The target is the protein containing DUF343 from Planctomycetota (the sequence may be one domain of it): MITPDILPILRCPSNGGQLTLADESLIQRVNQAIRDGNARDQLDERVTDPIEGGLINSPADRLYPIRGGIPTLIVDEAIGLTGISEAE
The starting binder is an antibody Fv, with heavy and light chains each numbered sequentially as shown: VH: QVQLVQSGAEVKKPGASVKVSCKASGYTFTSSYMHWVRQAPGQRLEWMGDINPKDGDTGYNQKFKGRVTITRDTSASTAYMELSSLRSEDTAVYYCARQGRGGPDSWGQGTLVTVSS VL: DIVMTQSPLSLPVTPGEPASISCRSRQSLLALLLQQAIAWYLQKPGQSPQLLIYKLSNRASGVPDRFSGSGSGTDFTLKISRVEAEDVGVYYCFQELLVPFTFGGGTKLEIK

Backbone model:
């Protein structure tokens, strides 16, 4: 599990930017996009499994999912946030 | 054409401070992190810290904790690195570098800072 | 801090021959993430560093295809298939996963 003490020093593997925890509102919007078949990973493949949390990168264009307390910090599996986030 | 132009060489005494500037052009200044990296004579490159110019948020190498301050002026498309309480070991070339897709991909010309009694 | 250990420290090469530079990390817990954050730089004599390889194996714009990066786990390799005289300089590996970002100790490539 990514802890609060590791998060400040962990940088996004795609662009070197800082990572932050997604809030509940974003998690709900991502899960709605997953249910609707509208969530894509970085390989443009459909994301089918819901998330319990996420780490978002500095420009807020992608989310690394957390499922069962386990983050998936893999560039290709990050969920695209364009069109989902809108909150900027 | 991305270009990073740094301020000129400096000679300082121990205990002083130095502030190096890095003026960016050829891209949207606020779209990419700016890094500061130094290289002492004959030594490896050493990352000092970076800044997100959009919001001014910074990350620092704890080796320099309390001595390095990175700032920016978005209206001037310029980043700054200030190193205080200088020691002879701080003699180095100091570089700014713009974050690319997987690391700093555009580098300034370097600024020699010499610290001597 | 993630320590990046390069070998060899000095690499004399006959022009036209291949070269291989190794970079190792002790960070096994985050190894899959670390390999995604590996870059290679060349610093030619008297110049600023230039990016050769990013995200383990991607060539930066303008970098000839004789340069390739690879690796897995904690072991990373830069290969030059045919060394040319313009390739002389110091090569650094670099990780951009955990602050502080760190460079390897450098490998000086020379023509013998």
């Amino acid at each position: 599990m990514i802890t609060p003490d590791i998060l400040p020093i962990l940088r996004c593997p795609s662009n070197g930017g800082q990572l932050t925890l997604a809030d509940e509102s974003l998690i709900q919007r991502v899960n709605q996009a997953i249910r609707d078949g509208n969530a894509r990973d970085q390989l443009d493949e459909r994301v089918t499994d819901p998330i319990e949390g996420g780490l978002i990168n500095s420009p807020a264009d992608r989310l690394y999912p957390i499922r069962g307390g386990i983050p998936t910090l893999i560039v290709d599996e990050a969920i695209g946030l364009t069109g989902i986030s809108e909150a900027e | 054409q991305v270009q990073l132009v740094q301020s000129g060489a400096e000679v300082k005494k121990p205990g002083a401070s130095v502030k190096v500037s890095c003026k960016a052009s050829g891209y949207t200044f606020t779209s990419s992190y700016m890094h500061w990296v130094r290289q002492a004579p004959g030594q490896r490159l050493e990352w000092m810290g970076d800044i997100n110019p959009k919001d001014g948020d910074t990350g620092y190498n704890q080796k320099f904790k309390g001595r390095v301050t990175i700032t920016r002026d978005t209206s001037a498309s310029t980043a700054y690195m200030e190193l205080s309480s200088l020691r002879s070991e701080d003699t180095a070339v100091y570089y700014c570098a713009r974050q690319g897709r997987g690391g700093p991909d555009s580098w300034g010309q370097g600024t020699l800072v010499t610290v001597s009694s | 801090d993630i320590v990046m250990t390069q070998s060899p420290l000095s690499l004399p090469v006959t022009p036209g021959e291949p070269a291989s530079i190794s970079c190792r990390s002790r960070q096994s817990l985050l190894a899959l993430l670390l390999q995604q954050a590996i870059a290679w730089y060349l610093q030619k004599p008297g110049q600023s560093p230039q990016l050769l390889i990013y995200k383990l194996s991607n060539r930066a714009s303008g970098v000839p295809d004789r340069f390739s990066g690879s690796g897995s786990g904690t072991d990373f390799t830069l290969k030059i298939s045919r060394v040319e005289a313009e390739d002389v300089g110091v090569y650094y590996c670099f990780q951009e996963l955990l602050v502080p970002f760190t460079f390897g100790g450098g490998t000086k490539l020379e023509i013998k």
Every structure here is computed, and the outcomes rest on predicted interface scores, not on measured affinities.

Design 1 places light p.Leu98Phe and light p.Val99Ala on the starting antibody, which is the baseline. Both positions are in the third light-chain loop, CDR-L3. Leu98 packs against target Ile9 and Leu10. Val99 packs against target Ile9 and Arg11, and its backbone hydrogen-bonds with the backbone of target Ile9. The pair is predicted to diminish binding, so the baseline stays as it is. The model gives no trustworthy placement for the new side chains. Ala is smaller than Val, so lost packing at 99 may contribute, but the pair does not separate the two effects.

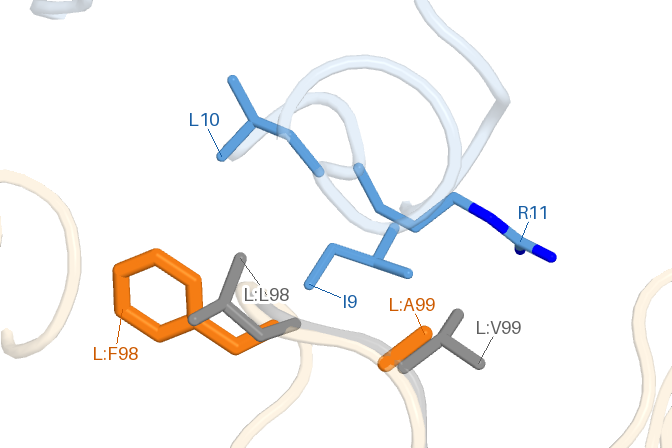
Light p.Leu98Phe and p.Val99Ala laid onto the earlier pose, with the old side chains in gray, the new ones in orange, and target Ile9, Leu10 and Arg11 in blue. These views use one predicted model apiece and draw its polar contacts as dashes; only those that persist from model to model count as bonds in the text.

Design 2 combines light p.Gln36Phe, in CDR-L1, with light p.Val99Leu. In the baseline, the Gln36 side chain hydrogen-bonds to the backbone of target Leu73 and Val75 and packs on target Ile74, while Val99 holds the contacts with Ile9 and Arg11 described above. This design scores below the baseline, which is kept. The new contacts cannot be read with confidence. A likely factor is that the Phe side chain cannot form hydrogen bonds like those of Gln36.

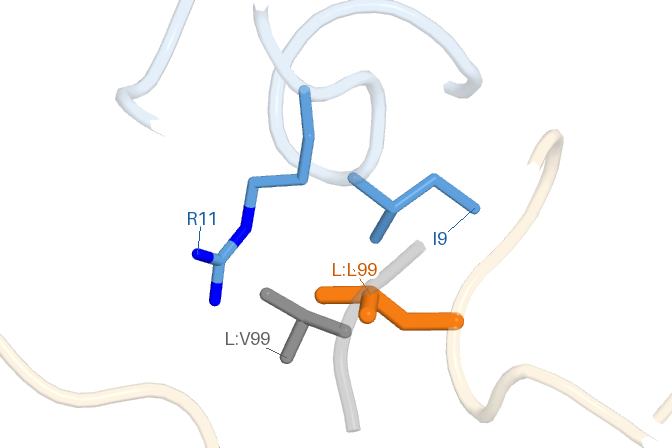
Light p.Val99Leu beside target Ile9 and Arg11.

Design 3 carries heavy p.Tyr33Thr, in CDR-H1, and heavy p.Asp57Thr, in CDR-H2. Tyr33 packs on target Gly17 and Ser58, and its side chain hydrogen-bonds to the backbone of target Gln18. Asp57 only grazes Gln18. The result is a predicted loss, and the baseline does not move. No dependable pose shows what either Thr does. Thr is much smaller than Tyr and has no aromatic ring, so reduced packing at 33 is a plausible cause, although Asp57 changes too.

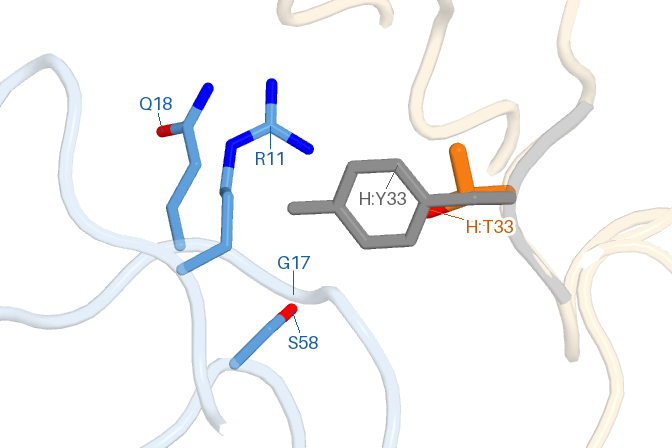
Heavy p.Tyr33Thr laid onto the earlier pose, with target Arg11, Gly17, Gln18 and Ser58.

Design 4 joins heavy p.Gln99Phe, in CDR-H3, to light p.Val99Leu. Heavy Gln99 packs on target Asn15, and its side chain hydrogen-bonds to that residue's backbone. Light Val99 packs on target Ile9 and Arg11 and pairs with Ile9 through its backbone. The combination is predicted to boost binding and becomes the baseline. Light Leu99 keeps all the contacts of Val99, but heavy Phe99 has no steady contact with the target. Elsewhere, heavy Tyr33 loses its bond to Gln18, and heavy Asn52 loses one to target Ser58. The contacts therefore do not explain the gain.

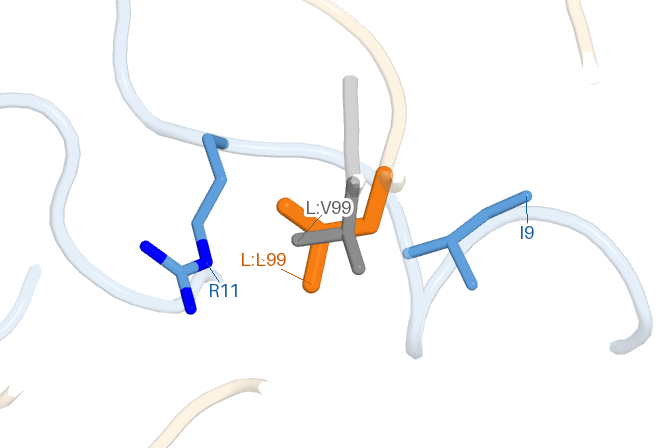
Light p.Val99Leu in this design, with target Ile9 and Arg11.

Design 5 tests light p.Leu97Tyr with light p.Leu98Trp, both in CDR-L3. Leu97 packs on target Leu10, and its backbone hydrogen-bonds with the backbone of target Arg11. Leu98 packs on target Ile9 and Leu10. The pair ranks far lower than the baseline, which stands. The model does not settle on a reliable pose. Two neighboring residues become bulky aromatics at once, so crowding is possible, but it can only be suggested for the pair.

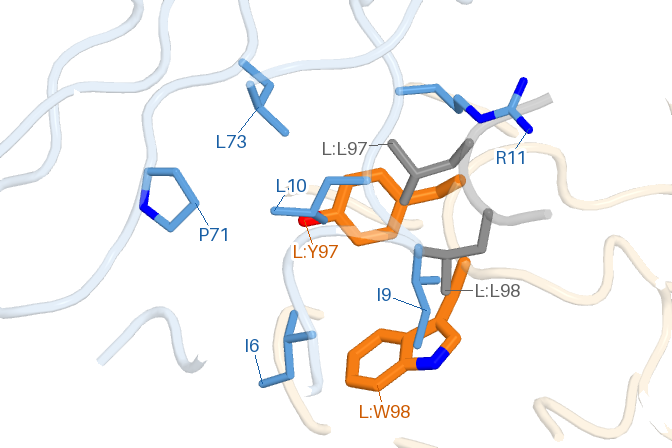
Light p.Leu97Tyr and p.Leu98Trp near target Ile6, Ile9, Leu10, Arg11, Pro71 and Leu73.

Design 6 brings together heavy p.Asp57Tyr and light p.Phe101Trp, the latter in CDR-L3. Asp57 touches target Gln18 only lightly, while Phe101 packs on target Arg11. The design ranks lower, and the baseline is retained. Tyr57 now packs on Gln18 and hydrogen-bonds to it, and Trp101 still packs on Arg11. Away from these sites, light Leu33 no longer packs on target Leu73, and light Leu97 loses its backbone bond with Arg11. Those losses may outweigh the new contacts at Gln18.

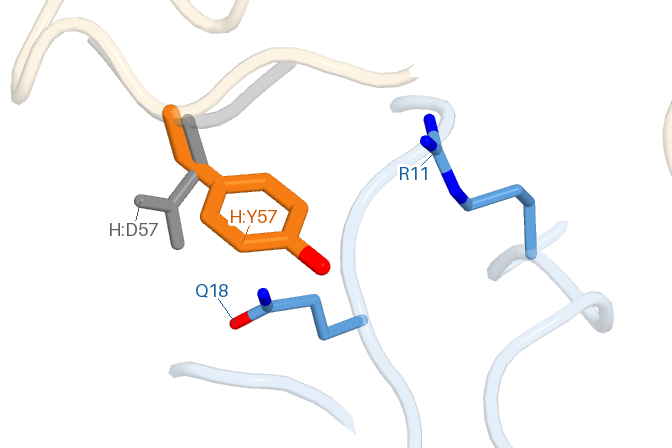
Heavy p.Asp57Tyr with the old binder laid onto the new pose, beside target Arg11 and Gln18.

Design 7 makes three substitutions: heavy p.Thr58Ser in CDR-H2, light p.Leu29His in CDR-L1 and light p.Leu98Tyr in CDR-L3. Thr58 has no steady target contact, Leu29 skims target Met1, and Leu98 packs on target Ile9 and Leu10. A large predicted loss follows, leaving the baseline unchanged. The new contacts are uncertain. His and Tyr bring polar groups to a nonpolar part of the target, which may be unfavorable, but the three effects are not separated.

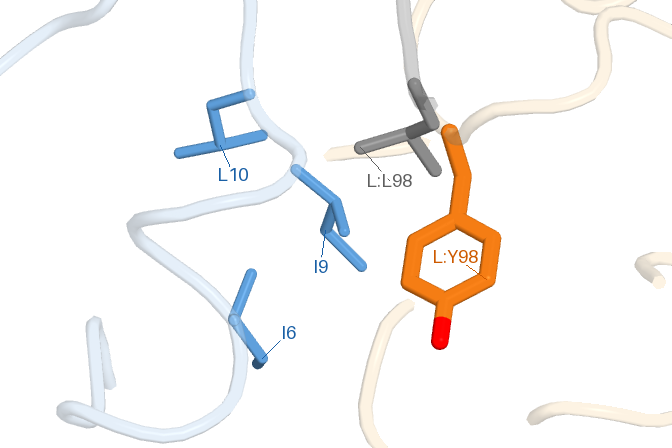
Light p.Leu98Tyr with target Ile6, Ile9 and Leu10.

Design 8 contains heavy p.Asp50Glu in CDR-H2, light p.Leu30Phe in CDR-L1 and light p.Leu97Val in CDR-L3. Asp50 forms a salt bridge with target Arg11. Leu30 lightly touches target Met1, Ile2 and Ile6, and Leu97 packs on Leu10 while its backbone pairs with that of Arg11. The set scores far below the baseline, which remains in place. No pose is clear enough to interpret. Glu keeps the negative charge of Asp but is longer, so it may not suit the same salt bridge; the other two changes could also contribute.

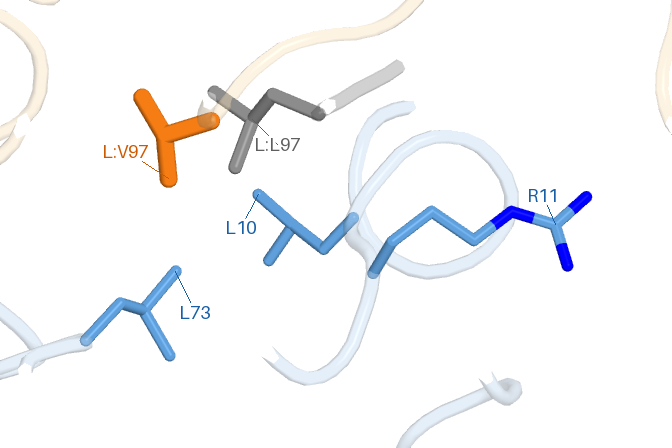
Light p.Leu97Val near target Leu10, Arg11 and Leu73.

Design 9 includes heavy p.Asp57Thr, light p.Gln36Val and light p.Leu99Phe. Asp57 barely reaches target Gln18. The Gln36 side chain hydrogen-bonds to the backbone of target Leu73 and packs on Ile74. Leu99 packs on target Ile9 and Arg11 and pairs with Ile9 through its backbone. Binding is predicted to diminish strongly, and the baseline holds. The replacements have no well-defined contacts. Val, like Phe in Design 2, lacks a side chain able to replace the hydrogen bonding of Gln36, a probable but not isolated cause.

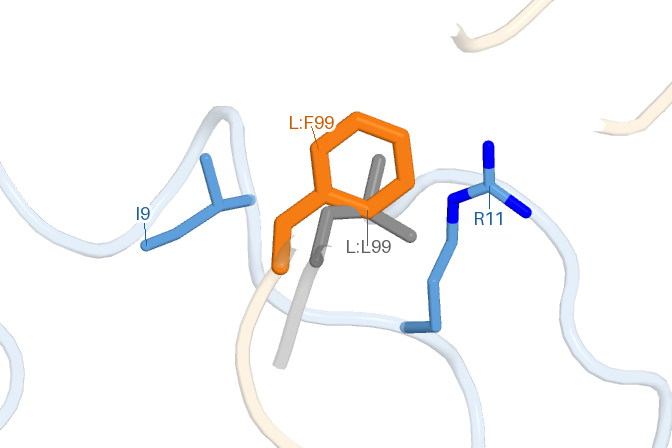
Light p.Leu99Phe laid onto the earlier pose, with target Ile9 and Arg11.

Design 10 couples light p.Leu99Arg with light p.Phe101Tyr. Leu99 lies against target Ile9 and Arg11, with its backbone bonded to that of Ile9; Phe101 packs on Arg11 as well. The outcome is far below the baseline, so neither substitution is carried forward. The model offers no firm view of the new contacts. Arg99 would bring a positive charge toward the positively charged target Arg11, and repulsion is a reasonable inference. The share due to Tyr101 is unknown.

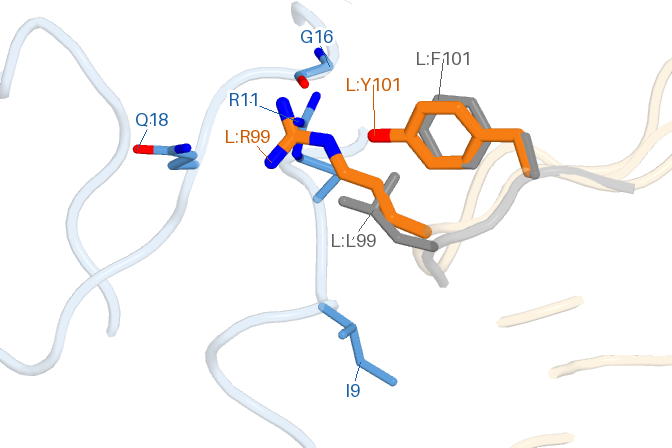
Light p.Leu99Arg and p.Phe101Tyr laid onto the earlier pose, with target Ile9, Arg11, Gly16 and Gln18.

Design 11 introduces two acidic residues, heavy p.Thr58Glu and light p.Leu33Glu. Thr58 has no steady contact with the target, whereas Leu33, in CDR-L1, packs on target Leu73. Together they give a predicted gain, and this design is the new baseline. Glu58 just brushes target Gln18, and Glu33 still packs on Leu73. In addition, the heavy Tyr33 side chain again hydrogen-bonds to the backbone of Gln18, and light Gln36 regains its bond to the backbone of target Val75. These recovered bonds may help, but the contacts do not show which Glu matters.

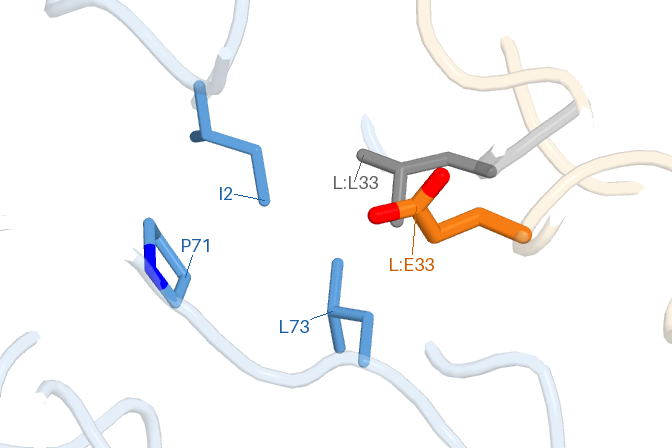
Light p.Leu33Glu near target Ile2, Pro71 and Leu73.

Design 12 changes heavy p.Asp50Ser and light p.Glu33Gln. Asp50 holds the salt bridge with target Arg11, and Glu33 packs on target Leu73. This version ranks much lower, and the baseline persists. Neither new side chain has a dependable pose. Ser is uncharged and cannot form a salt bridge with Arg11, which probably accounts for some of the loss; the effect of Gln33 remains unresolved.

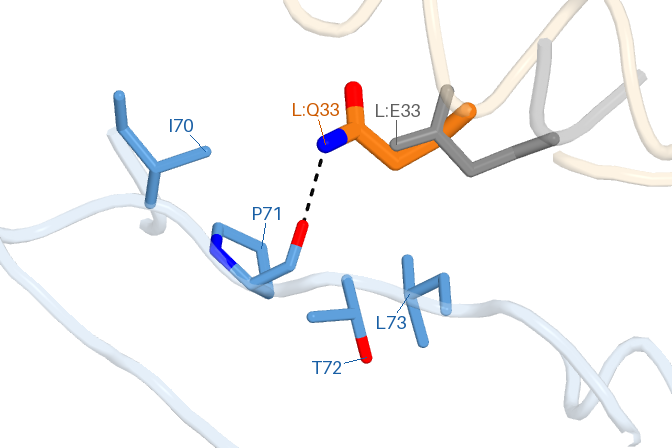
Light p.Glu33Gln near target Ile70, Pro71, Thr72 and Leu73.

Design 13 merges heavy p.Asp57Ser with light p.Glu33Leu, which restores the starting residue at light 33. In the current baseline, Asp57 packs on target Gln18 and Glu33 packs on target Leu73. The design scores below that baseline, which stays. Ser57 has no steady target contact, while Leu33 still packs on Leu73. The smaller Ser may cost some packing at Gln18, but losing Glu33 could matter too.

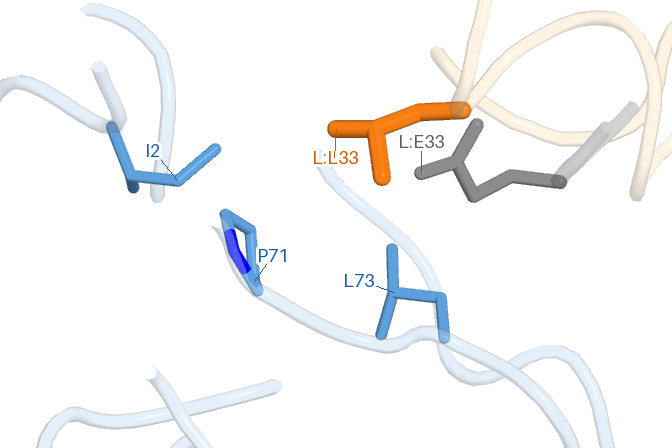
Light p.Glu33Leu with target Ile2, Pro71 and Leu73.

Design 14 unites heavy p.Glu58His and light p.Gln36Ile. Glu58 lightly touches target Gln18. The Gln36 side chain hydrogen-bonds to the backbone of target Leu73 and Val75 and packs on Ile74 and Val75. The pair is predicted to weaken binding, and the baseline is unchanged. His58 now skims target Arg11, and Ile36 makes only slight contact with Leu73 and Ile74. At target Asn15 and Gly16, packing passes from heavy Arg101 to heavy Phe99. The nonpolar Ile side chain cannot form the lost hydrogen bonds, a likely contributor.

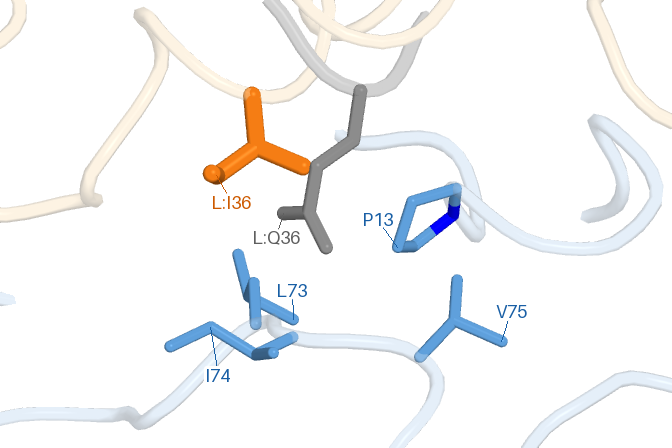
Light p.Gln36Ile beside target Pro13, Leu73, Ile74 and Val75.

Design 15 puts light p.Leu32Asn, in CDR-L1, alongside light p.Leu99Trp. Leu32 makes light contact with target Ile74, and Leu99 packs on target Ile9 and Arg11 while its backbone pairs with that of Ile9. The predicted loss is large, and the baseline remains. The new placements are too uncertain to read. Polar Asn is a poorer match than Leu for nonpolar Ile74, though the bulky Trp99 may be as important.

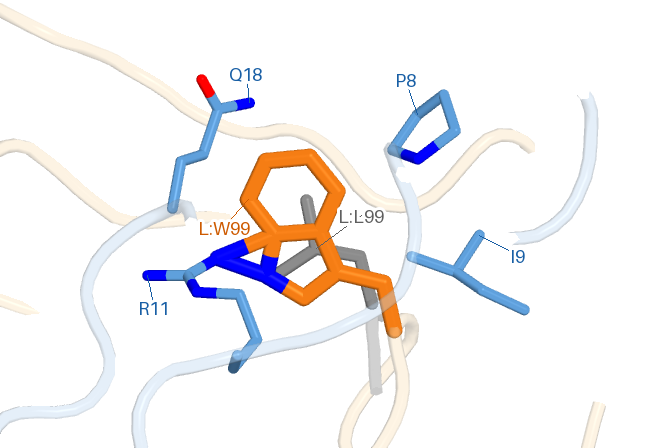
Light p.Leu99Trp near target Pro8, Ile9, Arg11 and Gln18.

Design 16 matches heavy p.Asp57Thr with light p.Leu98Trp. Asp57 packs on target Gln18, and Leu98 packs on target Ile9 and Leu10. The design scores level with the baseline, which is not replaced. Thr57 still packs on Gln18, and Trp98 adds target Ile6 to Leu98's contacts. Heavy Asn52 gains a hydrogen bond to target Ser58, and light Leu30 packs on Leu10. The contacts do not explain why these additions bring no predicted gain.

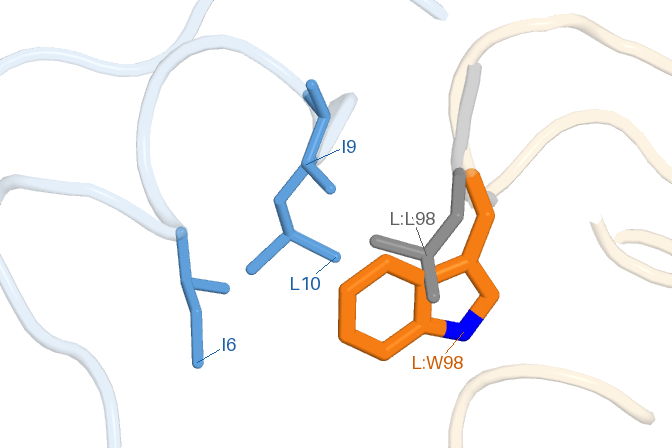
Light p.Leu98Trp with target Ile6, Ile9 and Leu10.

Design 17 holds heavy p.Tyr33Trp in CDR-H1, light p.Leu32Phe in CDR-L1 and light p.Glu96Asn in CDR-L3. Tyr33 packs on target Gly17, and its side chain hydrogen-bonds to the backbone of Gln18. Leu32 and Glu96 only skim target Ile74 and Arg11, respectively. The trio ranks higher and becomes the baseline. Trp33 packs on target Arg11, Gly17 and Gln18, and its side chain hydrogen-bonds to the backbone of Ser58. Phe32 packs on Ile74, while Asn96 lightly touches Arg11, Cys12 and Pro13. Heavy Asn52 also bonds to Ser58, and heavy Phe99 replaces Arg101 against Asn15 and Gly16. The larger aromatic surfaces at heavy 33 and light 32 probably help, but no single substitution can claim the gain.

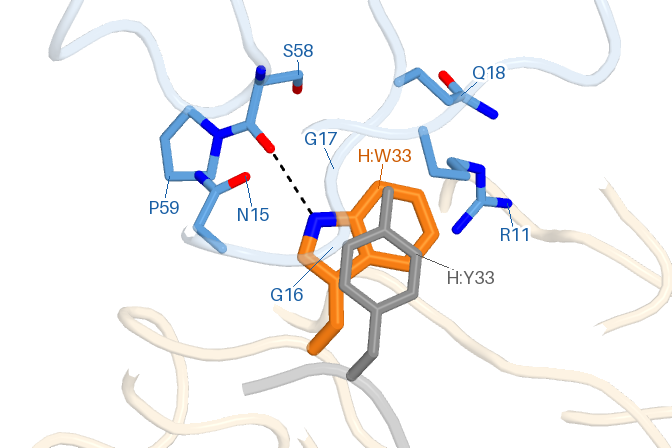
Heavy p.Tyr33Trp with target Arg11, Asn15, Gly16, Gly17, Gln18, Ser58 and Pro59.

Design 17 is the overall best, and it is predicted to bind far better than the starting antibody. It carries heavy p.Tyr33Trp, p.Thr58Glu and p.Gln99Phe, and light p.Leu32Phe, p.Leu33Glu, p.Glu96Asn and p.Val99Leu: VH: QVQLVQSGAEVKKPGASVKVSCKASGYTFTSSWMHWVRQAPGQRLEWMGDINPKDGDEGYNQKFKGRVTITRDTSASTAYMELSSLRSEDTAVYYCARFGRGGPDSWGQGTLVTVSS VL: DIVMTQSPLSLPVTPGEPASISCRSRQSLLAFELQQAIAWYLQKPGQSPQLLIYKLSNRASGVPDRFSGSGSGTDFTLKISRVEAEDVGVYYCFQNLLLPFTFGGGTKLEIK

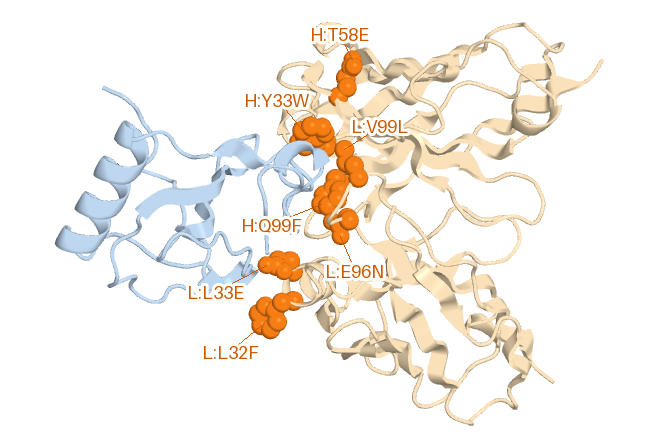
The whole complex, with the target in pale blue, the binder in pale orange, and the side chains that differ from the start as orange spheres.

For this target, the predictions favor a negative charge facing target Arg11: heavy Asp50 supplies it, and designs with Glu or Ser there rank far lower, always alongside other changes. They favor a large aromatic at heavy 33, where Trp spans Arg11, Gly17 and Gln18. Light 97, 98 and 99 line target Ile9, Leu10 and Arg11. Leu suits all three, and backbone pairing at 97 and 99 adds to the contact. At 98, Trp is tolerated in one pairing. At 99, designs with Ala, Phe, Arg or Trp all score lower, so small, bulky aromatic or positively charged side chains look best avoided.

Light 36 favors Gln, whose side chain bonds to the backbone of target Leu73 and Val75; every design with Phe, Val or Ile there loses ground. Next to it, light 32 seems to prefer a nonpolar residue, with Phe against Ile74, and light 33 does well with Glu beside Leu73. Phe at light 101 is worth keeping against Arg11, since designs with Trp or Tyr score lower. Heavy 57 is less clear, as Thr appears in both losing and level designs. Heavy Phe99 and Glu58 belong to the best design, but their separate value is unproven. Because most substitutions were tested together, these remain preferences of the model that await measurement.